# Mutants of an antibody Fv designed against an Ignavibacteria HEAT repeat domain-containing protein

Target, a HEAT repeat domain-containing protein from Ignavibacteria: MTKLILVLISLITFSTFAGNNKGDKVNDYAVASLIMGINSNNFGLRTSAAYMLGELKCEKGVIPLMRMLKSENREDARIVAALALFKIGNAKGIFAIKQAIKFDQSERVRRLCTNFYHAYSEKSTVIELLAHR

Starting Fv, numbered sequentially along each chain: VH: DVQLKQSGSSLVQPSQSLSVTCTVSGFSLTSNAVHWVRQSPGKGLEWLGVIWSGGSTDYNAAFISRLSITKDNSKSQVFFKMNSLQARDTAIYYCARQTSGGDSRYLLAYWGQGTSVTVSS VL: DIQVTQTPSSLSASLGGKVTITCKTSQDLFNSVAWYQHKPGKGPRLLIHYASRLQPGIPSRFSGSGSGRDYSFSISNLEPEDIATYYCLQLFDEFTFGGGTKLEIK

The two are predicted to dock like this:
């Protein structure tokens, strides 16, 4: 757990530093490591990787995160995936959140996904209103 | 090994109530949602409502005023009640299990045998 | 609300033949479509999920395809037991069934 957290923190710090240096191959390597992490057999690694993909707004994480939202047995893992998809804001991810509102077996997941979707929709509405001016 | 067994057919007079019991085996009601769907003669399948694993319910808006879905987790039974039946409510009523994991999590893959309900005039 | 338009409403075809049923929707479903077979006296039988994924135990002569707002379901090498009503189902934000397609075999 502690070693895993330190590795993820190092990857995020390294990715942020490399992004400031114009988003080169280093960013792609860090993203590839997070995608490997989300597919791990280790629960803590999967959820930490999912969280970081959301923080980085990583479009390449959308499909793995959608899979995680639909497949994880634990509701807390599905919530982490939904939060990450919300932060990324990709159309496929947002529709996956909307689907979870209606079909997730957990009331808590459905409620949190409702909050994520409403927050996303409200932000999009404000942007449209400002642009329409 | 997943099974949903429904109570038998009913003949119901107009304005009376329908009650159907769905007894499940091979899965737990504490971790699986159960849905109700009907098929009317000459019409399609129509979703009616769901009882979630935690006991909360959602109903089709067209039926919400006269539907009640409850359950007894210890008896593995789900109870469907619909009030104020009319001739248009003549249908086969089904309970169905929503899949709880994997890429099929949202699907209705396991269905009861159906309960034929006739509302006489 | 997502509109689901299933066509045709009925079909008549010969044994050994092929039929195709379509579902059109009012918005992109991102392949969140399933296909069911329904016979009198039995519960609906799930054939295909996620637009094209065949359920375990379902013969390969059943197939699904499509994306976006247009989805198709086909049965090849028609057999007598295929006499049934077939439904598409959208499971994106609600359970909405298509109107159904009644298949008869000559």
């Amino acid at each position: 757990m502690t070693k895993l957290i330190l590795v993820l923190i190092s990857l995020i710090t390294f990715s942020t530093f490399a992004g400031n240096n114009k988003g080169d191959k280093v960013n792609d390597y860090a993203v590839a490591s997070l995608i490997m992490g989300i597919n791990s057999n280790n629960f803590g690694l999967r959820t930490s990787a999912a969280y970081m993909l959301g923080e980085l707004k990583c479009e390449k994480g959308v499909i793995p995160l959608m899979r995680m939202l639909k497949s994880e047995n634990r509701e807390d893992a599905r919530i982490v995936a939904a939060l990450a998809l919300f932060k990324i804001g990709n159309a496929k991810g947002i529709f996956a959140i909307k689907q979870a509102i209606k079909f997730d077996q957990s009331e808590r997941v459905r409620r949190l996904c409702t909050n994520f979707y409403h927050a996303y929709s409200e932000k999009s509405t404000v942007i449209e209103l400002l642009a329409h001016r | 090994d997943v099974q949903l067994k429904q109570s038998g057919s009913s003949l119901v007079q107009p304005s009376q109530s329908l009650s159907v019991t769905c007894t499940v085996s091979g899965f737990s009601l504490t971790s699986n949602a159960v849905h109700w769907v009907r098929q009317s003669p000459g019409k399609g399948l129509e979703w009616l409502g769901v009882i979630w694993s935690g006991g909360s319910t959602d109903y089709n808006a067209a039926f919400i005023s006269r539907l009640s879905i409850t359950k007894d987790n210890s008896k593995s039974q789900v109870f469907f009640k619909m009030n104020s039946l009319q001739a248009r409510d003549t249908a086969i009523y089904y309970c169905a299990r929503q899949t709880s994991g994997g890429d099929s999590r949202y699907l209705l893959a396991y269905w009861g045998q159906g309960t034929s309900v006739t509302v006489s005039s | 609300d997502i509109q689901v338009t299933q066509t045709p409403s009925s079909l008549s075809a010969s044994l050994g033949g092929k039929v195709t049923i379509t579902c059109k929707t009012s918005q992109d479903l991102f392949n969140s479509v399933a296909w069911y077979q329904h016979k009198p006296g039995k519960g609906p039988r799930l054939l295909i999920h996620y637009a094209s994924r065949l359920q375990p135990g379902i013969p390969s002569r059943f197939s699904g395809s499509g994306s976006g707002r247009d989805y198709s379901f086909s049965i090849s090498n028609l057999e007598p037991e295929d006499i049934a009503t077939y439904y598409c189902l959208q499971l994106f934000d609600e359970f909405t069934f298509g109107g159904g397609t009644k298949l008869e075999i000559k």

All structures and binding effects, however plausible, were computed rather than measured.

## 1. VH Trp52→Leu and Ser100→Thr

The predicted hold on the target became far looser, with no reliable pose. In CDR-H2, Trp52 had packed against target Lys102, Phe103, Gln105 and Arg110, whereas Ser100 only grazed Gln105. Leucine probably could not replace the broad indole surface, although neither mutation was tested alone.

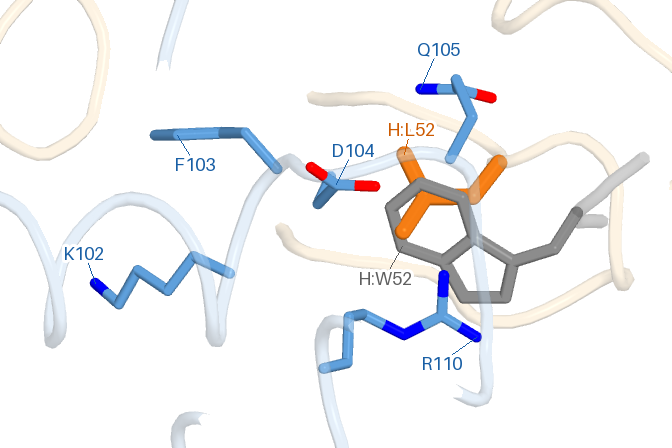
VH Trp52→Leu near target Phe103, Gln105 and Arg110, with the old side chain gray, the new one orange and target residues blue. Throughout, dashed lines are the polar contacts of just the one model drawn; the discussion ignores those that don't recur across predictions.

## 2. VH Gln98→His

This mutant was predicted to engage the target far less tightly than the parent sequence and could not be placed reliably. Gln98, in CDR-H3, had hydrogen-bonded to the target's Phe103 backbone and, through its own backbone, to Gln105. A rigid imidazole may have been unable to reproduce the flexible amide's geometry.

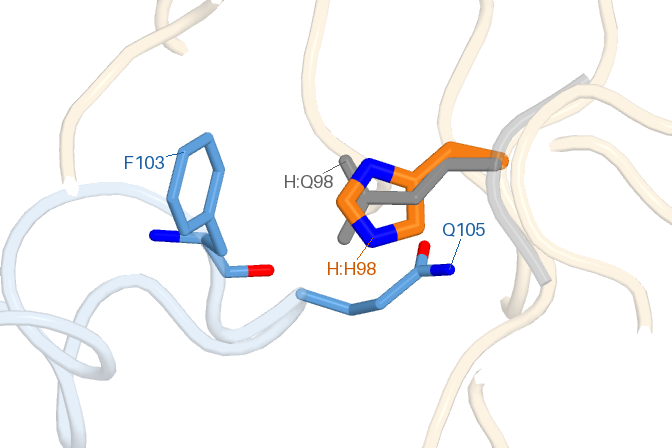
VH Gln98→His, overlaid on the parent pose near target Phe103 and Gln105.

## 3. VH Ser31→Ile and Ser56→Asn, VL Phe30→Gly

Introducing these mutations produced a steep decline in predicted binding and left the pose uncertain. Both serines were peripheral, but VL Phe30, in CDR-L1, had rested against target Lys92 and Phe95. Removing its ring was a plausible, though unisolated, cause.

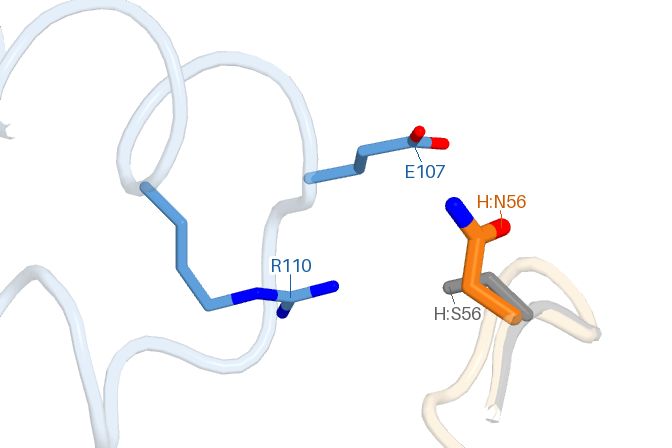
VH Ser56→Asn, overlaid on the parent pose near target Glu107 and Arg110.

## 4. VH Asn32→Tyr and VL Ser32→Ala

According to the prediction, this mutant bound far worse than the parent sequence, without a dependable pose. VH Asn32 had only brushed target Gln105, while VL Ser32 hydrogen-bonded to target Gln99. Alanine lacks a hydroxyl, but the two mutations' effects could not be separated.

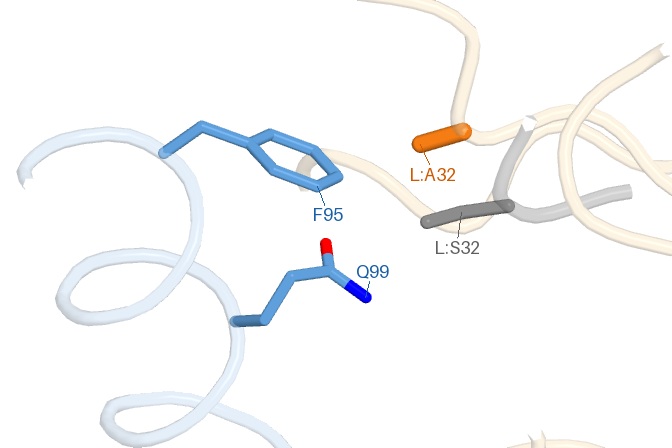
VL Ser32→Ala near target Phe95 and Gln99.

## 5. VH Asp103→Glu

This mutation raised predicted affinity and entered the parent sequence. The backbone of Asp103, in CDR-H3, had hydrogen-bonded to target Lys70; glutamate made only glancing contact with Arg67, Lys70 and Ser71. A longer acidic side chain might suit this basic patch, but the contacts did not explain the gain.

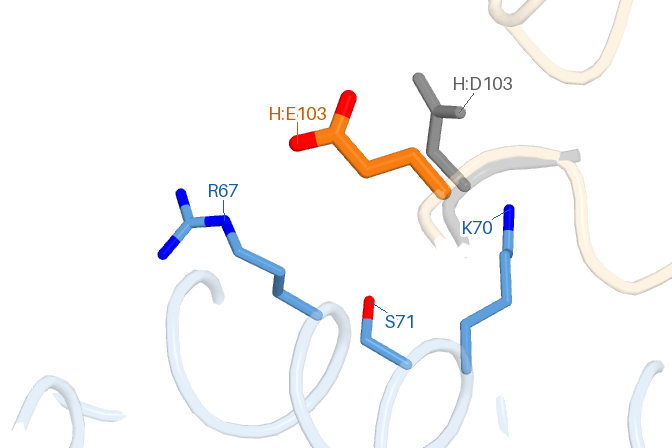
VH Asp103→Glu near target Arg67, Lys70 and Ser71.

## 6. VH Gly102→Asp and Tyr106→Trp, VL Phe92→Met

Once these mutations were introduced, the Fv became a weaker predicted binder. Trp106 retained tyrosine's packing on target Lys70, Gln99 and Phe103, adding Ala100 and a hydrogen bond to the Phe103 backbone. VL Met92 kept contact with target Phe95 and reached Lys98, while VH Asp102 remained marginal. The added contacts thus brought no net benefit, and VH Ala33 stopped packing on target Gln105.

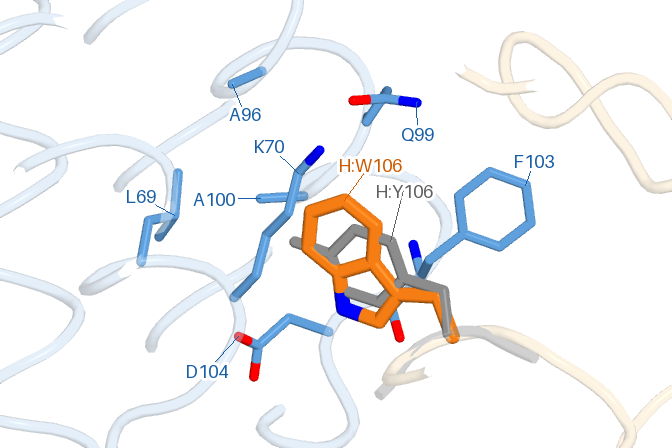
VH Tyr106→Trp near target Lys70, Gln99, Ala100 and Phe103.

## 7. VH Gly102→Tyr

The modelled hold on the target became much looser, and no credible pose emerged. Gly102 had made little contact with target Lys70 and Ser71. A bulky ring may have crowded that helix or disturbed a CDR-H3 conformation favored by glycine.

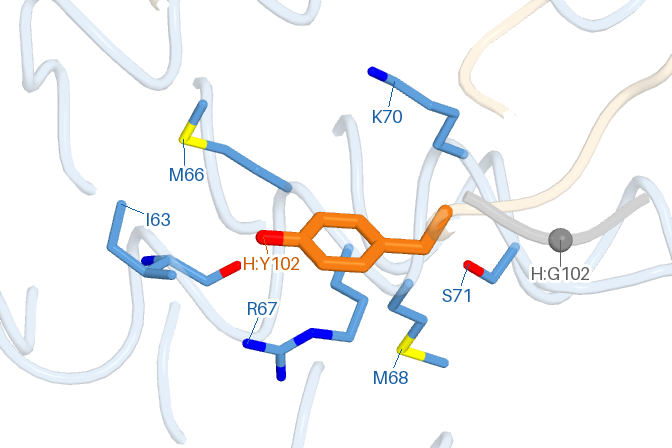
VH Gly102→Tyr, overlaid on the parent pose near target Arg67, Lys70 and Ser71.

## 8. VH Glu103→Asp and VL Glu94→Val

The Fv bearing these mutations was predicted to bind far less tightly than the parent sequence, with an unresolved pose. Restoring Asp103 left VL Val94 as the only difference from the starting design, which implicated that CDR-L3 mutation. Glu94 had scarcely contacted target Phe103, so direct contacts offered no explanation.

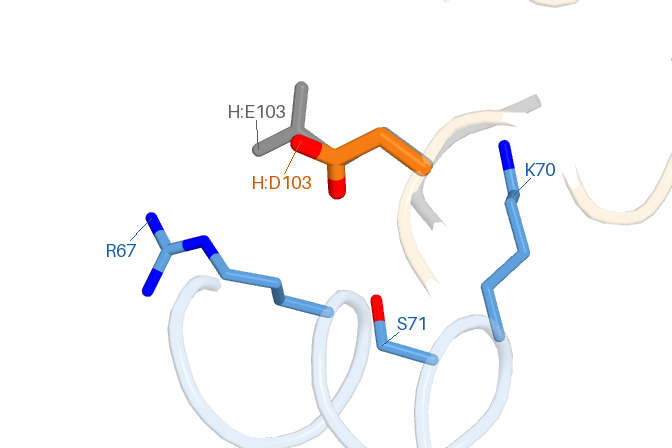
VH Glu103→Asp, overlaid on the parent pose near target Arg67, Lys70 and Ser71.

## 9. VH Ser100→Arg and Gly102→Ile

Introducing this pair sharply reduced predicted binding and yielded no trustworthy pose. Ser100 had lain lightly against target Asn73 and Gln105, and Gly102 against Lys70 and Ser71. Both replacements added bulk to CDR-H3, where space may have been limited.

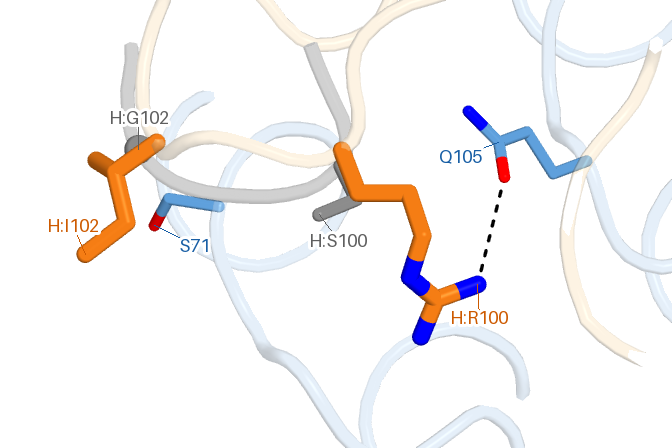
VH Ser100→Arg and Gly102→Ile near target Ser71 and Gln105.

## 10. VH Ser53→Gly and Gly102→Leu

By prediction, this mutant bound far worse than the parent sequence and lacked a settled pose. Ser53, in CDR-H2, had only skimmed target Gln105. The result again fitted a preference for glycine at VH 102, although Ser53→Gly may have contributed.

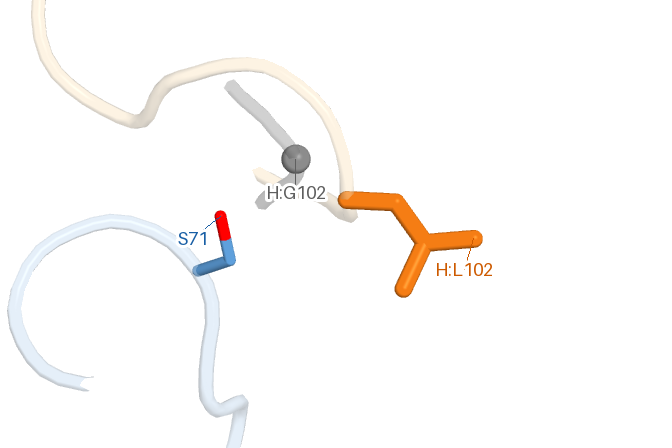
VH Gly102→Leu near target Ser71.

## 11. VH Gly101→Asn and Tyr106→Val

These mutations greatly lowered predicted affinity, leaving no reliable placement. Gly101 had grazed target Asn73, whereas Tyr106 spanned Lys70, Gln99 and Phe103. Valine was probably too short to bridge those helices, though losing glycine could also have strained the loop.

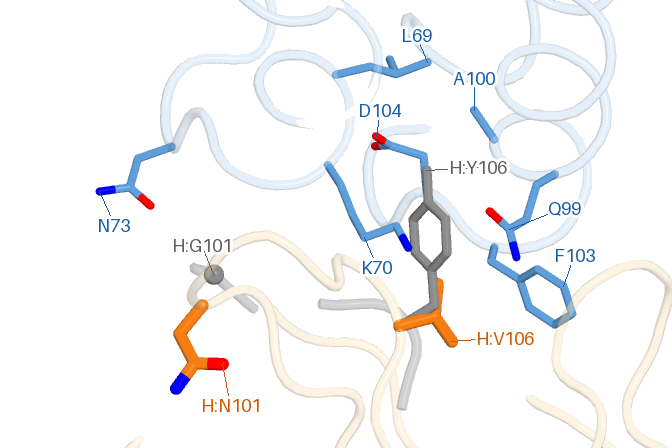
VH Tyr106→Val and Gly101→Asn, overlaid on the parent pose near target Lys70, Asn73, Gln99 and Phe103.

## 12. VH Ala33→Tyr and Gly101→Thr, VL Phe95→Glu

With these mutations, the Fv became a far weaker predicted binder of uncertain pose. VH Ala33, in CDR-H1, had packed on and hydrogen-bonded to target Gln105, and VL Phe95 had packed on target Phe103. Crowding the first site, placing a charge against the second or replacing Gly101 could each have been responsible.

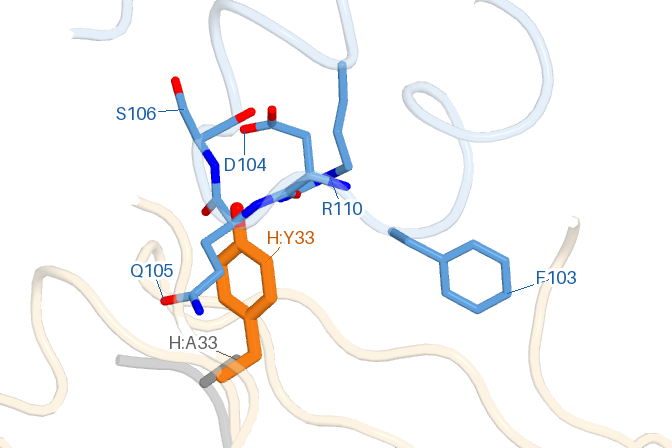
VH Ala33→Tyr, overlaid on the parent pose near target Phe103, Asp104 and Gln105.

## 13. VL Leu91→Pro and Phe95→Tyr

The predicted hold became tighter, and both CDR-L3 mutations entered the parent sequence. Pro91 preserved the backbone hydrogen bond to target Gln99, and Tyr95 preserved aromatic packing on Phe103. VL Leu29 gained packing on target Phe95, as did VL Phe92 on Gln99, suggesting that the loops had resettled. The gain came despite the loss of VH Ala33's bond and packing to Gln105 and VL Ser32's bond to Gln99.

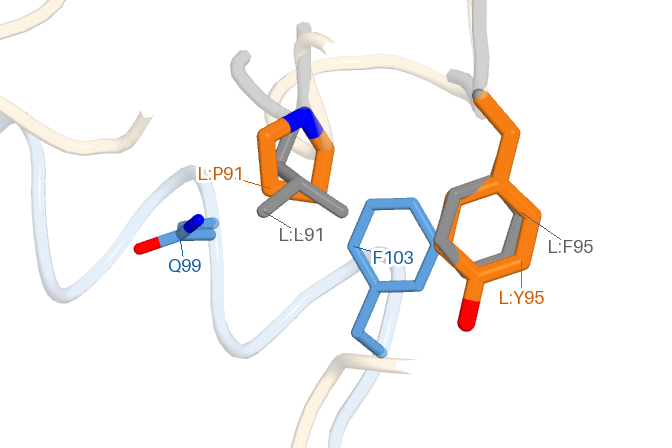
VL Leu91→Pro and Phe95→Tyr near target Gln99 and Phe103.

## 14. VH Asn32→Tyr and Ala33→Pro

This mutant was predicted to bind about as tightly as the parent sequence, which was retained. Tyr32 remained peripheral, while Pro33 packed on target Gln105 and VL Pro91 on Phe103. These gains may have been offset because VH Trp52 lost its packing on Gln105 and VH Thr99 its backbone bond to it.

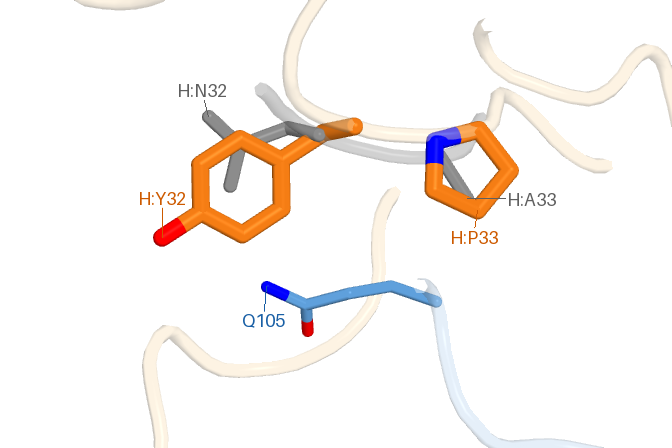
VH Ala33→Pro and Asn32→Tyr near target Gln105.

## 15. VH Tyr106→Ala and VL Tyr50→Pro

Introducing these mutations caused a large fall in predicted binding, with no dependable pose. Alanine removed the ring that had covered target Lys70, Gln99 and Phe103. VL Tyr50 had only brushed Lys70, but proline might also have distorted CDR-L2.

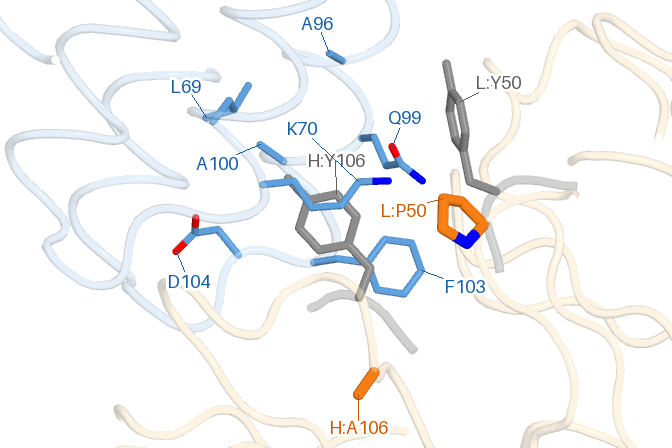
VH Tyr106→Ala and VL Tyr50→Pro, overlaid on the parent pose near target Lys70, Gln99 and Phe103.

## 16. VH Asn32→Tyr, Ala33→Pro and Thr99→Ser

According to the prediction, this mutant bound better than the parent sequence, and all three mutations were kept. It differed from mutant 14 only by Ser99, which therefore accounted for the gain in this background. Ser99 retained the backbone bond to target Gln105. VH Pro33, Gln98 and Arg105 now packed on that glutamine, and Arg105 also hydrogen-bonded to it, although VH Trp52 lost its packing on target Phe103 and Gln105. Removing threonine's methyl group may have let CDR-H3 close around Gln105.

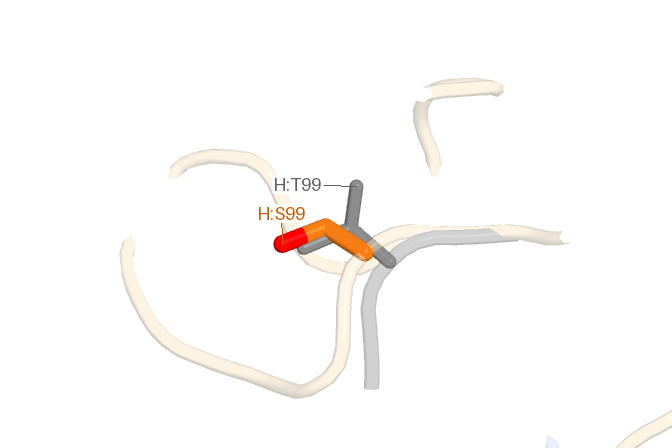
VH Thr99→Ser, with no target residue close enough to be drawn.

## Final design and target preferences

Mutant 16 was the best overall, with a confidently modelled interface and far better predicted binding than the starting design. It carried VH Tyr32, Pro33, Ser99 and Glu103, and VL Pro91 and Tyr95.

Final Fv: VH: DVQLKQSGSSLVQPSQSLSVTCTVSGFSLTSYPVHWVRQSPGKGLEWLGVIWSGGSTDYNAAFISRLSITKDNSKSQVFFKMNSLQARDTAIYYCARQSSGGESRYLLAYWGQGTSVTVSS VL: DIQVTQTPSSLSASLGGKVTITCKTSQDLFNSVAWYQHKPGKGPRLLIHYASRLQPGIPSRFSGSGSGRDYSFSISNLEPEDIATYYCLQPFDEYTFGGGTKLEIK

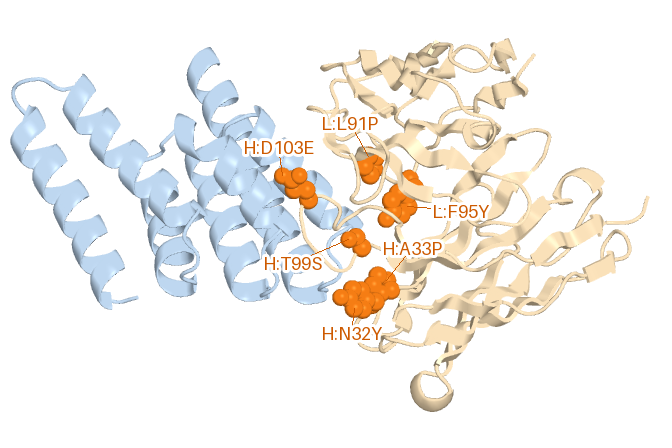
The final complex, with the target pale blue, the Fv pale orange and side chains differing from the start shown as orange spheres.

The predictions favored aromatic coverage of the target's helices: VH Tyr106 across Lys70, Gln99 and Phe103, VH Trp52 against Arg110, VL Phe30 and Phe92 on target Phe95, and VL Tyr95 on Phe103. Around the target's Gln105 loop, they favored compact VH Pro33 and Ser99 together with the hydrogen-bonding amide of Gln98. VH Arg105 bonded to Gln105 and the Lys70 and Glu72 backbones despite the nearby like charge of target Arg78, and VL Pro91 bonded through its backbone to Gln99. Glutamate was preferred to aspartate at VH 103.

The predictions argued against histidine at VH 98, bulk at VH 102 and valine at VL 94. Replacing interface aromatics with small or charged residues, or losing VH Gly101, also appeared unfavorable, although that evidence came only from combined mutations.